The binder covered a largely hydrophobic surface of a DUF374 domain-containing protein from Verrucomicrobiota, where helices and strands are bordered by loops bearing charged side chains.

Target sequence: MENIKINEPSFKHFCVILPLYLFLRLWQLTVRIRVSEQSLEMLTNPGRLIGLAWHSRIFFLPMCKYLYRPHYPMSGLVSASRDGAYLCALFYLMGIGTVRGSSKRRGAGAILDLIERLKSSDIFITPDGPRGPKNIAKSGFLRVAEESGANILLLRITARHFISLPTWDNFILPLPFSVADMDVCKFENAQALQQAARSLNISEVQLVSKYLNAEISLPPVVS

The starting design was an 84-residue minibinder with three helices and a short tail: MRPFVDVVLDILERMIRRRLRETDDPEDRRALREILRATRAMRRRRERRDRRGRADDERRGIFDLFFALVLLLYYFLSQFNEAL

The predicted pose of the binder on its target:
């Protein structure tokens, strides 16, 4: 396995990122997320989480930490590349940890690093990323869930008023001062997800995709 | 405000061009070209307005800055979940 050069953020990265951080945070502060009492309970319960949401919903993911899990560390997987150092700087300012990976060293290394990080932090994964196709879950999160024993939390976020970028993921930007709705489904572990998928005669990744796409309903917790 | 917009667009275009030289992945290149096209379209629109000599109101300058910052922010956020 080749050594991957990890580009760490420097003073320059923070200088560029600080205005963007302020721009994003002020924007996020104007946006409200509405959750049911049942979803709120699942979001705030103790327990190590693997959070899953579409790549197009990344705008909302830090808000979920701040609003519902402020005392639980949260981390994300970030490219080891030169430009990934900027996102690391952004996450640092937001109080979000990073696990650094590279598209040059695929799969297994990132999975192991995420499993290790789950011992001390929640993680978020966008199962249709990094390149899509949009709204179709890939299977990499399954290995992470199986080996860590973490809960799997599906976060279905629906912006009521938004603009969408003409990008592969149709990235969602909520209008300032608007409302988004969030529904969640929490699986106790990978086995609970597997059993739920079998009961519906579909695969685990199909179940995740259908829920995040609002094509099926699930109770807020599945044991 | 106008100088900030041009600086943001310059930074973004330079990063995208560098990234396009560094990657052979067709999906990656497609994603990068989407952002590059939006960046260049915005630059051309601004150049046409400057050439006409219009004293555009401050609202248009604010919208330009907003969208330039959005494009730059999206470029960085797209680095999320890179290896999985």
């Amino acid at each position: 396995m080749e050594n991957i050069k990890i580009n760490e953020p420097s003073f320059k990265h923070f200088c560029v990122i600080l205005p963007l951080y302020l721009f994003l945070r002020l924007w996020q502060l104007t946006v409200r997320i509405r959750v049911s009492e049942q979803s709120l309970e699942m979001l705030t319960n103790p327990g190590r989480l693997i959070g899953l949401a579409w790549h197009s919903r990344i705008f909302f993911l830090p808000m979920c930490k701040y609003l519902y899990r402020p005392h639980y560390p949260m981390s994300g997987l970030v490219s080891a590349s030169r430009d990934g150092a900027y996102l690391c700087a952004l996450f640092y300012l937001m109080g979000i940890g990073t696990v650094r990976g590279s598209s040059k060293r695929r799969g297994a290394g990132a999975i192991l690093d995420l499993i290790e990080r789950l011992k001390s932090s929640d993680i978020f994964i966008t199962p249709d990323g990094p390149r899509g196709p949009k709204n179709i879950a890939k299977s990499g999160f399954l290995r992470v869930a199986e080996e860590s024993g973490a809960n799997i939390l599906l976060l279905r976020i629906t912006a009521r008023h938004f603009i969408s970028l003409p990008t592969w993921d149709n990235f969602i930007l909520p209008l300032p001062f608007s409302v988004a709705d969030m529904d969640v489904c929490k699986f106790e572990n990978a086995q609970a997800l597997q059993q739920a998928a079998r009961s519906l005669n579909i695969s685990e990744v199909q179940l995740v995709s259908k829920y995040l796409n609002a094509e099926i309903s699930l109770p807020p917790v599945v044991s | 405000m106008r100088p900030f917009v041009d600086v943001v667009l310059d930074i973004l275009e330079r990063m995208i061009r560098r990234r396009l030289r560094e990657t052979d992945d067709p999906e990656d290149r497609r994603a990068l070209r989407e952002i590059l096209r939006a960046t260049r379209a915005m630059r051309r629109r601004r150049e046409r307005r400057d050439r006409r000599g219009r004293a555009d109101d401050e609202r248009r300058g604010i919208f330009d800055l907003f969208f330039a910052l959005v494009l730059l922010l999206y470029y960085f956020l797209s680095q999320f979940n890179e290896a999985l």

All structures and binding outcomes here were computed, and none was tested experimentally. Each candidate carried several substitutions in the binder and was compared with the baseline, the best design up to that point.

## Candidate 1

Three third-helix leucines changed: Leu69 to Gln, Leu72 to Phe and Leu77 to Pro. Leu69 had rested on target Leu20 and Phe23, Leu72 on target Leu20, and Leu77 on target Ile58. The candidate was predicted to bind far more weakly. Gln69 kept its neighbors, Phe72 moved to target Val16, and Pro77 met target His55 and Phe171. Proline lacks the backbone NH that helices need, so it may have distorted this one.

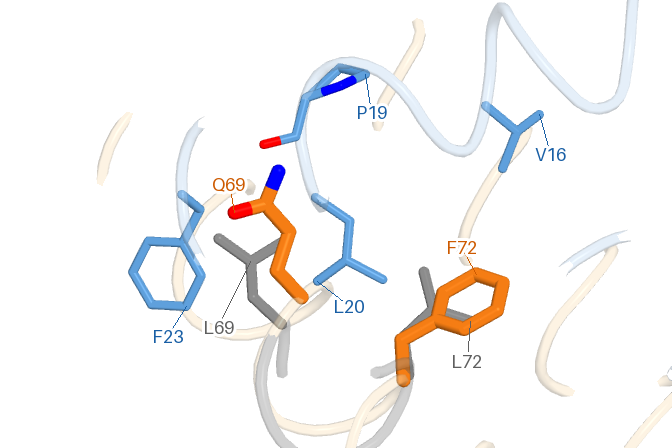
Leu69 to Gln and Leu72 to Phe near target Val16, Leu20 and Phe23, with old side chains gray, new ones orange and target residues blue. Throughout, dashed lines are the polar contacts of just the one model drawn; only those that persist from model to model count as bonds in the text.

## Candidate 2

This candidate combined Leu73 to Arg, Ser78 to Ile, Gln79 to Ser and Ala83 to Leu. On the target, Leu73 had touched Phe23 and Leu24; Ser78 had grazed His55 and Arg131; Gln79 had met Ser79, Asp83, Gly84 and Leu87; and Ala83 had lain against Gly101 and Ser102. The set was expected to reduce affinity sharply. No reliable binding arrangement emerged, perhaps because arginine brought charge into a hydrophobic patch.

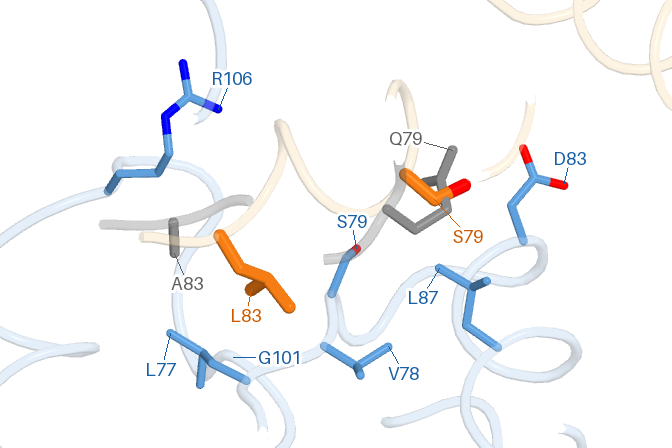
Ala83 to Leu and Gln79 to Ser near target Ser79, Asp83 and Gly101.

## Candidate 3

Asp28 to Trp, Phe76 to Val, Ser78 to His and Asn81 to Trp came next. Asp28 had formed a salt bridge with target Arg131, and Phe76 had contacted target Ile17, Leu20 and Tyr86. In the tail, Asn81 had hydrogen-bonded to target Leu77 and Thr126. The changes were predicted to be very damaging. Val76 kept its partners and His78 bonded to target Trp168, but neither tryptophan found a firm contact. Losing the polar interactions at 28 and 81 probably contributed.

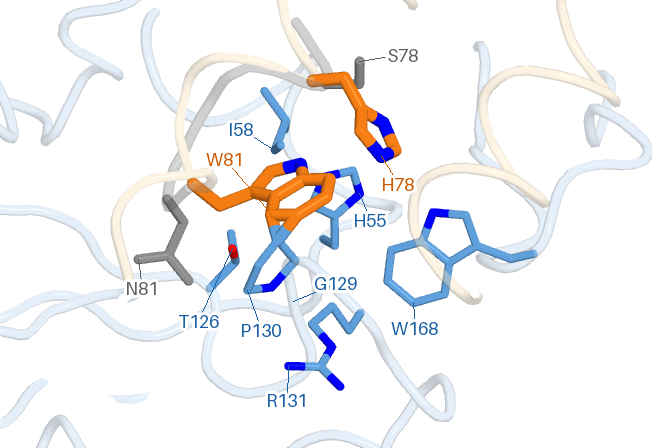
Asn81 to Trp and Ser78 to His near target His55, Thr126 and Trp168.

## Candidate 4

Phe76 to Glu and Gln79 to Leu altered the end of the third helix, while Asn81 to Gln and Glu82 to Met altered the tail. Glu82 had been salt-bridged to target Arg131. These substitutions were expected to hurt badly. Glu76 only skimmed the hydrophobic patch, Leu79 lost the backbone bond to target Ser79, and Gln81 lost the bonds to target Thr126. Met82 shifted to target Ile125 and Thr126. The tail's polar network appeared to have loosened.

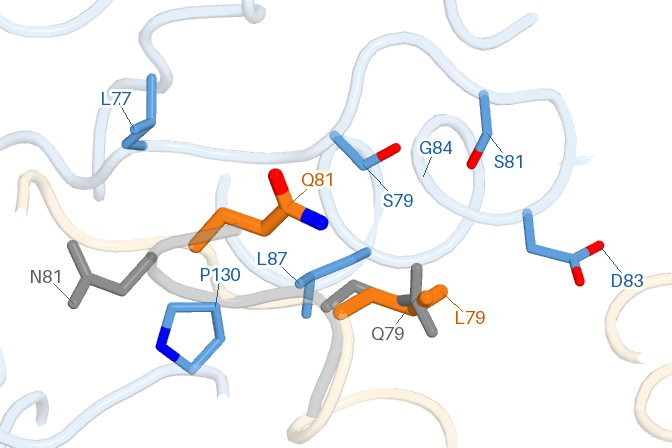
Gln79 to Leu and Asn81 to Gln near target Leu77, Ser79 and Asp83.

## Candidate 5

The substitutions were Glu27 to Asp, Gln79 to Tyr and Ala83 to Pro. Glu27, in the second helix, had leaned on target Arg131, Gln79 on target Asp83, Gly84 and Leu87, and Ala83 on target Gly101 and Ser102. This candidate was predicted to bind more tightly, and all three substitutions entered the baseline. Asp27 kept its partner, Tyr79 retained the backbone bond while spreading over target Ser79 and Ser81, and Pro83 met target Pro130. A broader contact or a stiffer tail could explain the gain.

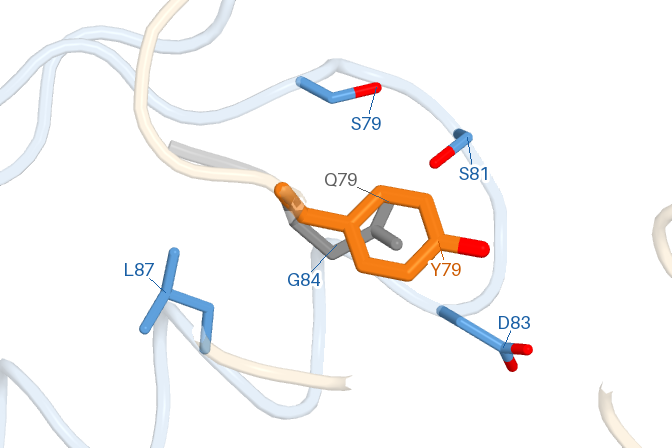
Gln79 to Tyr near target Ser79, Ser81, Asp83 and Gly84.

## Candidate 6

Val70 to Ser, Tyr79 to Ser and Glu82 to Asn were tried together. Val70 had sat among target Phe23, Trp27, Leu165 and Leu173, and Glu82 now lay by target Leu77 and Gly101. They were predicted to be tolerated, and the baseline stood. Ser70 kept target Trp27 and Leu173, while the binder's Ser79 and Asn82 both made backbone bonds to target Ser79. The tyrosine ring therefore seemed dispensable in this combination.

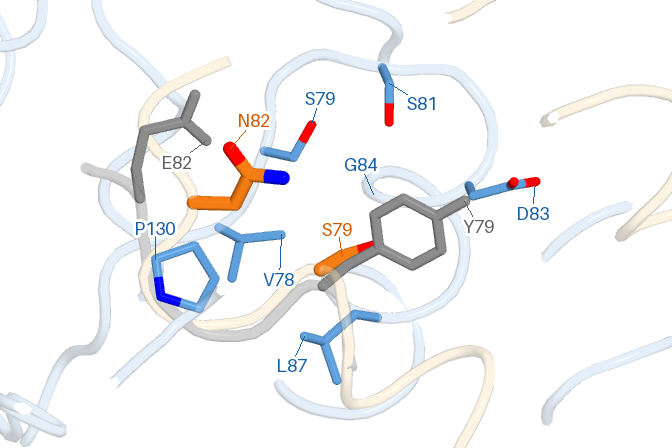
Tyr79 to Ser and Glu82 to Asn near target Ser79, Leu87 and Pro130.

## Candidate 7

Asp27 to Asn and Glu34 to Leu in the second helix joined Val70 to Gln and Leu77 to Pro in the third. Glu34 had touched target Thr167 and bonded to the backbone of target Trp168, while Leu77 rested on target Phe171. A large loss of affinity was predicted. Asn27 and Gln70 disengaged, and Leu34 only brushed target Pro166. Pro77 again met target His55 and Phe171, but may have bent the helix.

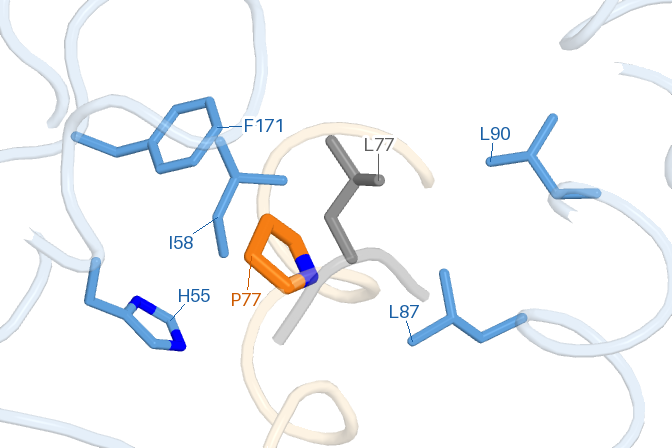
Leu77 to Pro near target His55, Ile58 and Phe171.

## Candidate 8

Arg18 to Ser and Arg19 to Gly trimmed first-helix residues lying beside target Arg82 and Ser81, respectively. Phe80 to Gln replaced a ring lodged among target Ile58, Gly76, Phe91, Phe124 and Thr126. The result was predicted to bind more weakly. Ser18 and Gly19 contributed little, and Gln80 left the pocket to hydrogen-bond with target Ser79, Ser81 and Gly84. Those bonds apparently could not replace a buried hydrophobic group.

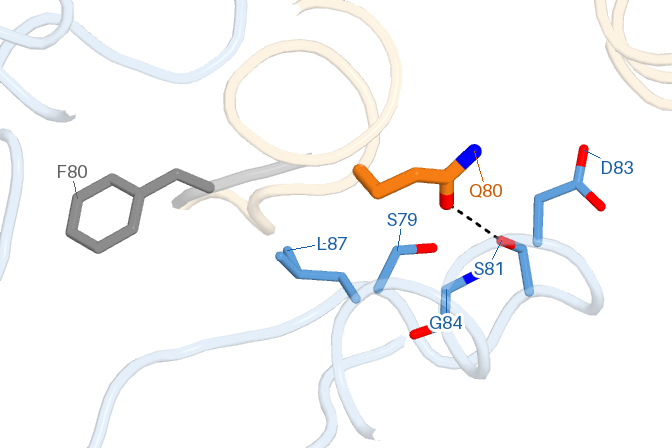
Phe80 to Gln near target Ser79, Ser81 and Gly84, with the old binder overlaid on the new pose.

## Candidate 9

Here the changes were Phe76 to Trp, Leu77 to Gln and Glu82 to Phe. Their existing target partners included Leu20 and Tyr86 for the first, Phe171 for the second and Gly101 for the third. Affinity was expected to fall steeply. Trp76 preserved its contacts, Gln77 made only glancing ones, and Phe82 lay among target Ser79, Ser103, Pro130 and Arg131. Polarity at 77 and hydrophobic bulk at 82 were both plausible causes.

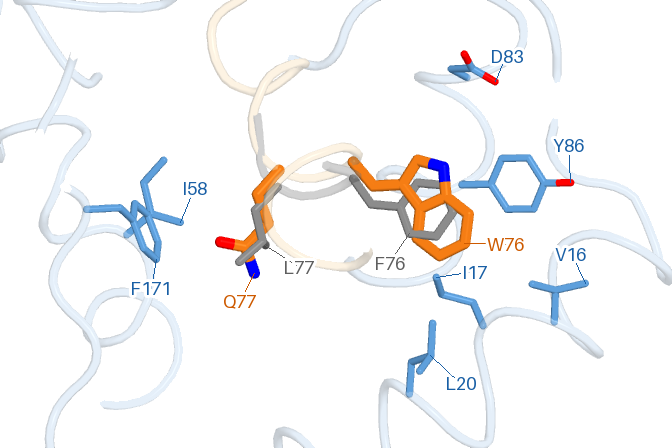
Phe76 to Trp and Leu77 to Gln near target Leu20, Ile58, Tyr86 and Phe171.

## Candidate 10

Glu22 to Trp replaced a first-helix residue salt-bridged to target Arg82. It came with Val70 to Thr, Ser78 to Gly and Tyr79 to Lys, the tyrosine having held target Ser79 by its backbone. The combination was predicted to be severely damaging. Trp22 found no partner, Thr70 touched less than valine had, and Gly78 grazed target Pro130. Lys79 lost the backbone bond, and Asp28 lost its bridge to target Arg131. These polar losses probably added up.

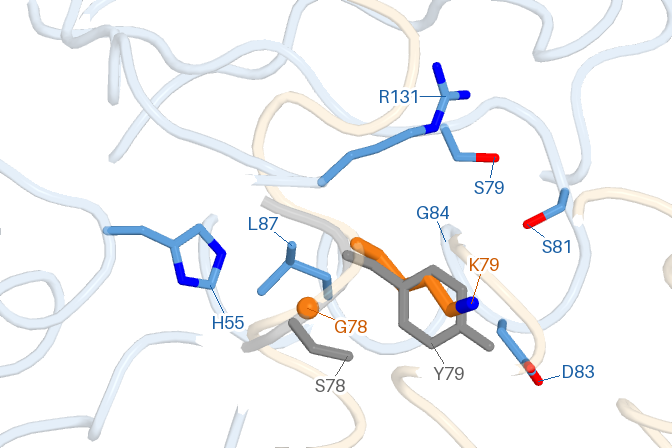
Tyr79 to Lys and Ser78 to Gly near target Ser79, Asp83 and Arg131.

## Candidate 11

Arg19 to Ile, Leu73 to Ser and Glu82 to Tyr changed residues that had, respectively, grazed target Ser81, nestled against target Phe23 and Leu24, and touched target Leu77 and Gly101. Much weaker binding was predicted. The binder could not be placed with confidence, as in the earlier candidate lacking Leu73. That suggested a need for a hydrophobic side chain there, although Tyr82 could share the blame.

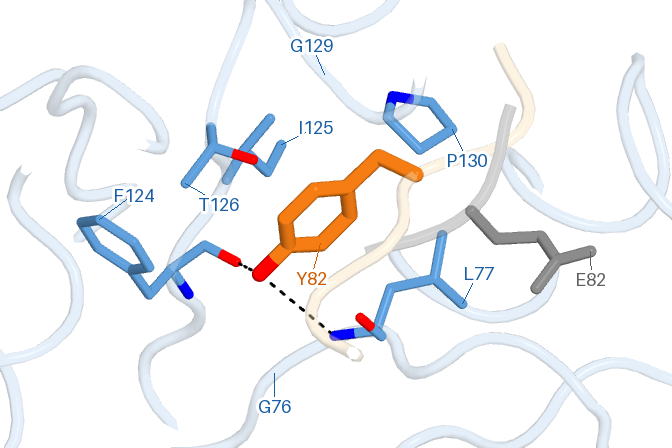
Glu82 to Tyr near target Leu77, Ile125 and Pro130.

## Candidate 12

This set comprised Glu22 to Asp, Ala31 to Ser, Leu69 to Tyr and Tyr75 to Leu. On the target, Glu22 had paired with Arg82, Ala31 had touched Arg131, Leu69 had covered Leu20 and Phe23, and Tyr75 had hydrogen-bonded to Asp83. It was expected to reduce affinity. Ser31 bonded to the backbone of target Trp168, and Tyr69 to that of target Val16, but Asp22 and Leu75 lost contact. The shorter acid may simply have been unable to reach its arginine.

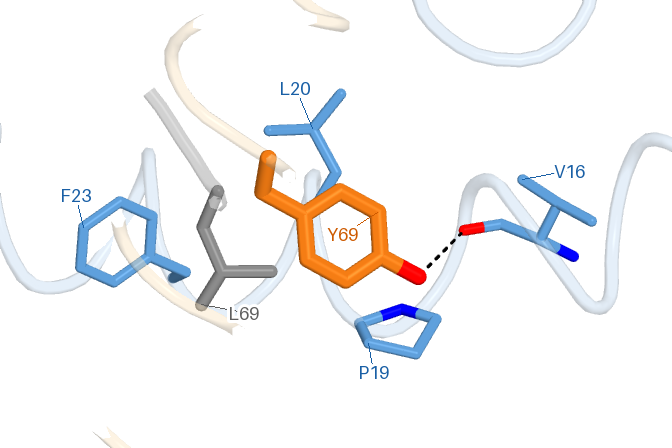
Leu69 to Tyr near target Val16, Pro19, Leu20 and Phe23.

## Candidate 13

Glu34 to Met, Ile62 to Leu, Val70 to Gly and Tyr74 to His were combined. Glu34 had met target Thr167 and Trp168, Ile62 had no lasting partner, and Val70 lay in the hydrophobic patch. Tyr74 had contacted target Leu165, Thr167 and Phe171 and hydrogen-bonded to target Asp169. Together they were expected to enhance affinity, and all four joined the baseline.

Met34 kept both neighbors, Leu62 stayed clear of the target, and Gly70 made only faint contact. His74 retained the hydrogen bond, and the binder's Asp25 gained a salt bridge to target Arg131. Smaller residues may have let the helices settle differently, but no single substitution could be credited.

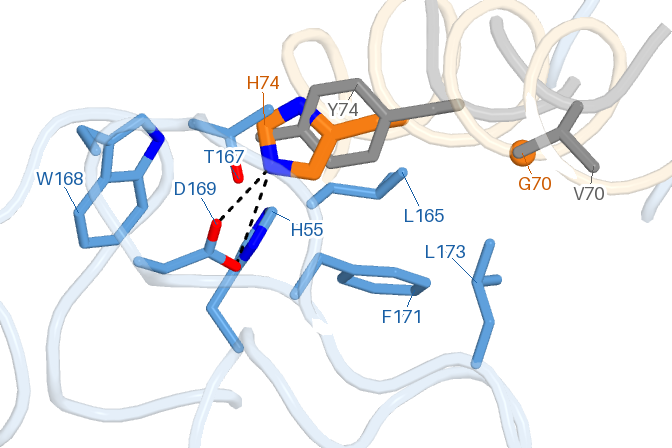
Tyr74 to His and Val70 to Gly near target Leu165, Asp169 and Phe171.

## Candidate 14

Leu65 to Glu, Phe67 to Ala, Leu77 to Lys and Phe80 to Leu all replaced hydrophobic contacts. On the target, Leu65 had touched Phe23; Phe67 had covered Ile163, Leu165 and Pro166; Leu77 had met Ile58 and Phe171; and Phe80 had filled its pocket. The changes were expected to hurt. Glu65 and Ala67 largely let go, while Leu80 stayed in the pocket. Lys77 gained a salt bridge to target Asp169, which apparently did not offset the lost hydrophobic surface.

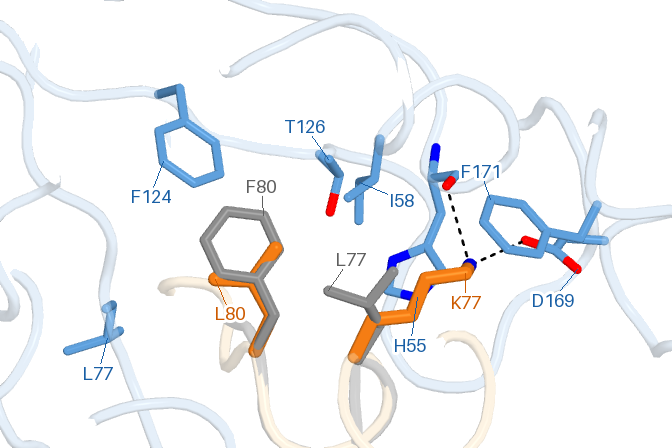
Phe80 to Leu and Leu77 to Lys near target Ile58, Phe124 and Asp169.

## Candidate 15

Phe67 to Leu was paired with Tyr79 to Pro and Asn81 to Asp. Tyr79 and Asn81 had made backbone bonds to target Ser79 and Leu77, respectively, and Asn81 also bonded to target Thr126. Predicted affinity hardly moved, so the baseline stayed. Leu67 retained target Ile163, and all those hydrogen bonds survived. Proline was probably acceptable because position 79 ends the helix.

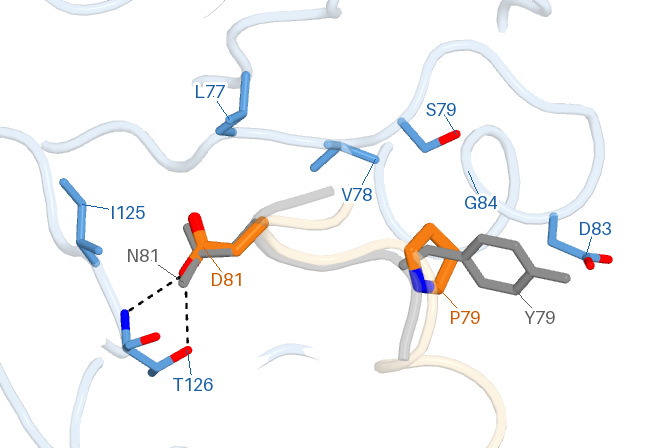
Tyr79 to Pro and Asn81 to Asp near target Leu77, Ser79 and Thr126.

## Candidate 16

The substitutions were Phe63 to Glu, Phe76 to Tyr and Glu82 to Asp. Phe63 had touched target Ile163, Phe76 had covered target Ile17, Leu20 and Tyr86, and Glu82 was again bridged to target Arg131. They were predicted to be neutral and were not kept. Glu63 lost contact, suggesting a peripheral position, while Tyr76 and Asp82 preserved the ring contacts and the salt bridge.

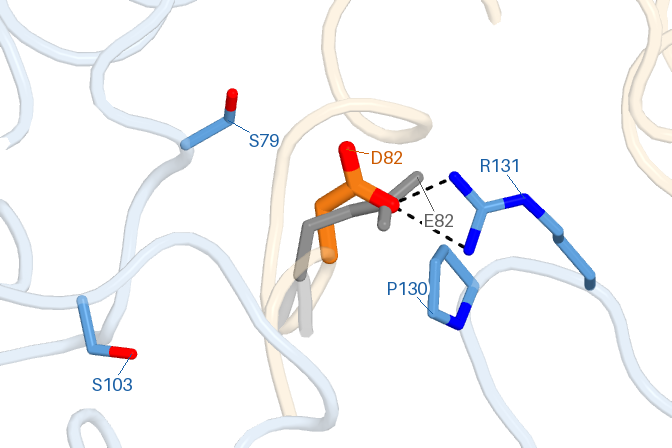
Glu82 to Asp near target Ser79, Pro130 and Arg131.

## Candidate 17

Leu69 to Gly and Phe76 to Asn replaced side chains flanking target Leu20. Leu84 to Asn changed the last residue, which had rested on target Ile111, Leu114 and Ile125. The candidate was predicted to bind about as tightly as the baseline, which was retained. Gly69 and Asn76 only brushed their old partners, and Asn84 moved to target Lys138. The contacts did not explain why these losses cost so little.

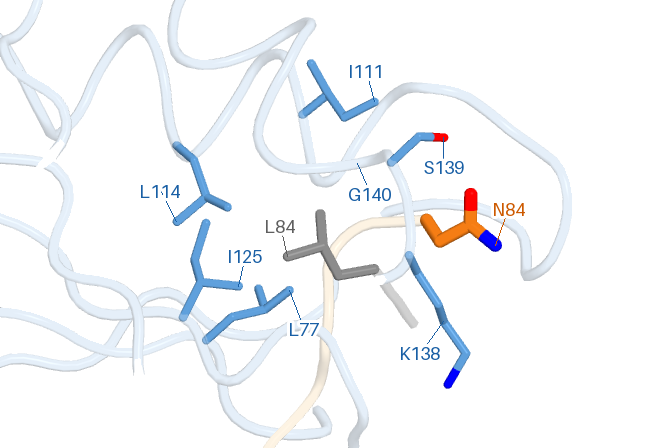
Leu84 to Asn near target Leu114, Ile125 and Lys138.

## Candidate 18

Phe63 to Arg, Tyr79 to Gln, Phe80 to Leu and Asn81 to Ser revisited the contact with target Ile163, the backbone bonds to target Ser79 and Leu77, and the pocket between target Ile58 and Phe124. The set was predicted to be tolerated, leaving the baseline unchanged. Arg63 disengaged, but Gln79 and Ser81 kept their backbone bonds and Leu80 occupied the pocket. Hydrophobicity thus seemed to matter more than aromaticity at 80.

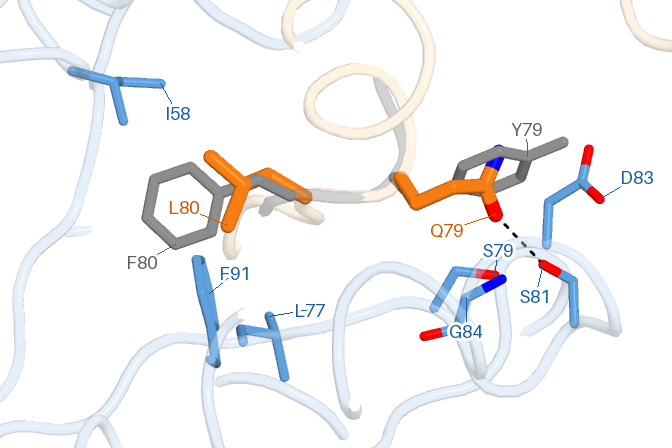
Phe80 to Leu and Tyr79 to Gln near target Ile58, Ser79 and Phe91.

## What the predictions favor

Candidate 13 was the best overall, with a confidently modelled interface and tighter predicted binding than the start. It carried Asp27, Tyr79 and Pro83 from candidate 5, plus Met34, Leu62, Gly70 and His74.

Final sequence: MRPFVDVVLDILERMIRRRLRETDDPDDRRALRMILRATRAMRRRRERRDRRGRADDERRGLFDLFFALGLLLHYFLSYFNEPL

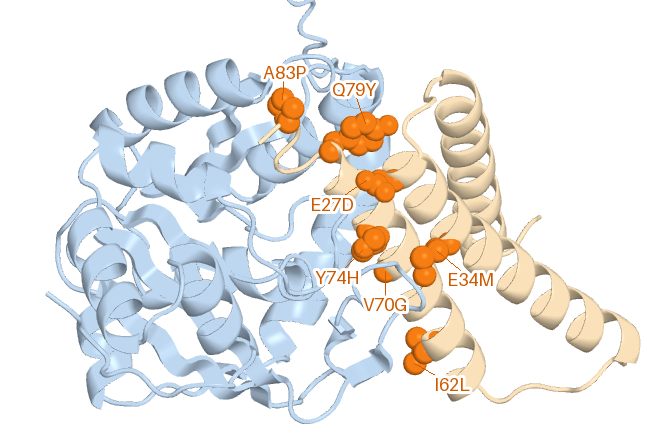
The final complex, with the target pale blue, the binder pale orange and side chains differing from the start as orange spheres.

Because substitutions came in groups, preferences at single positions remain inferences. The predictions favor a hydrophobic third helix, especially Leu73 against target Leu24 and Phe171, and Leu77 against target Ile58 and Phe171. Position 80 suits Phe or Leu in the pocket by target Phe91 and Phe124. Positions 63, 69, 70, 76 and 84 each gave up hydrophobic bulk in some combination without a predicted penalty.

Around this core, the predictions favor backbone hydrogen bonds from binder positions 79 and 81 to target Ser79 and Leu77, with a compact polar residue at 81. They also favor a hydrogen-bonding ring at 74 for target Asp169, and binder acids facing target Arg82 and Arg131. Changes to avoid, as modelled, include polar residues at 73, 77 or 80, proline at 77, replacing Ser78, and large hydrophobic side chains at 81 or 82.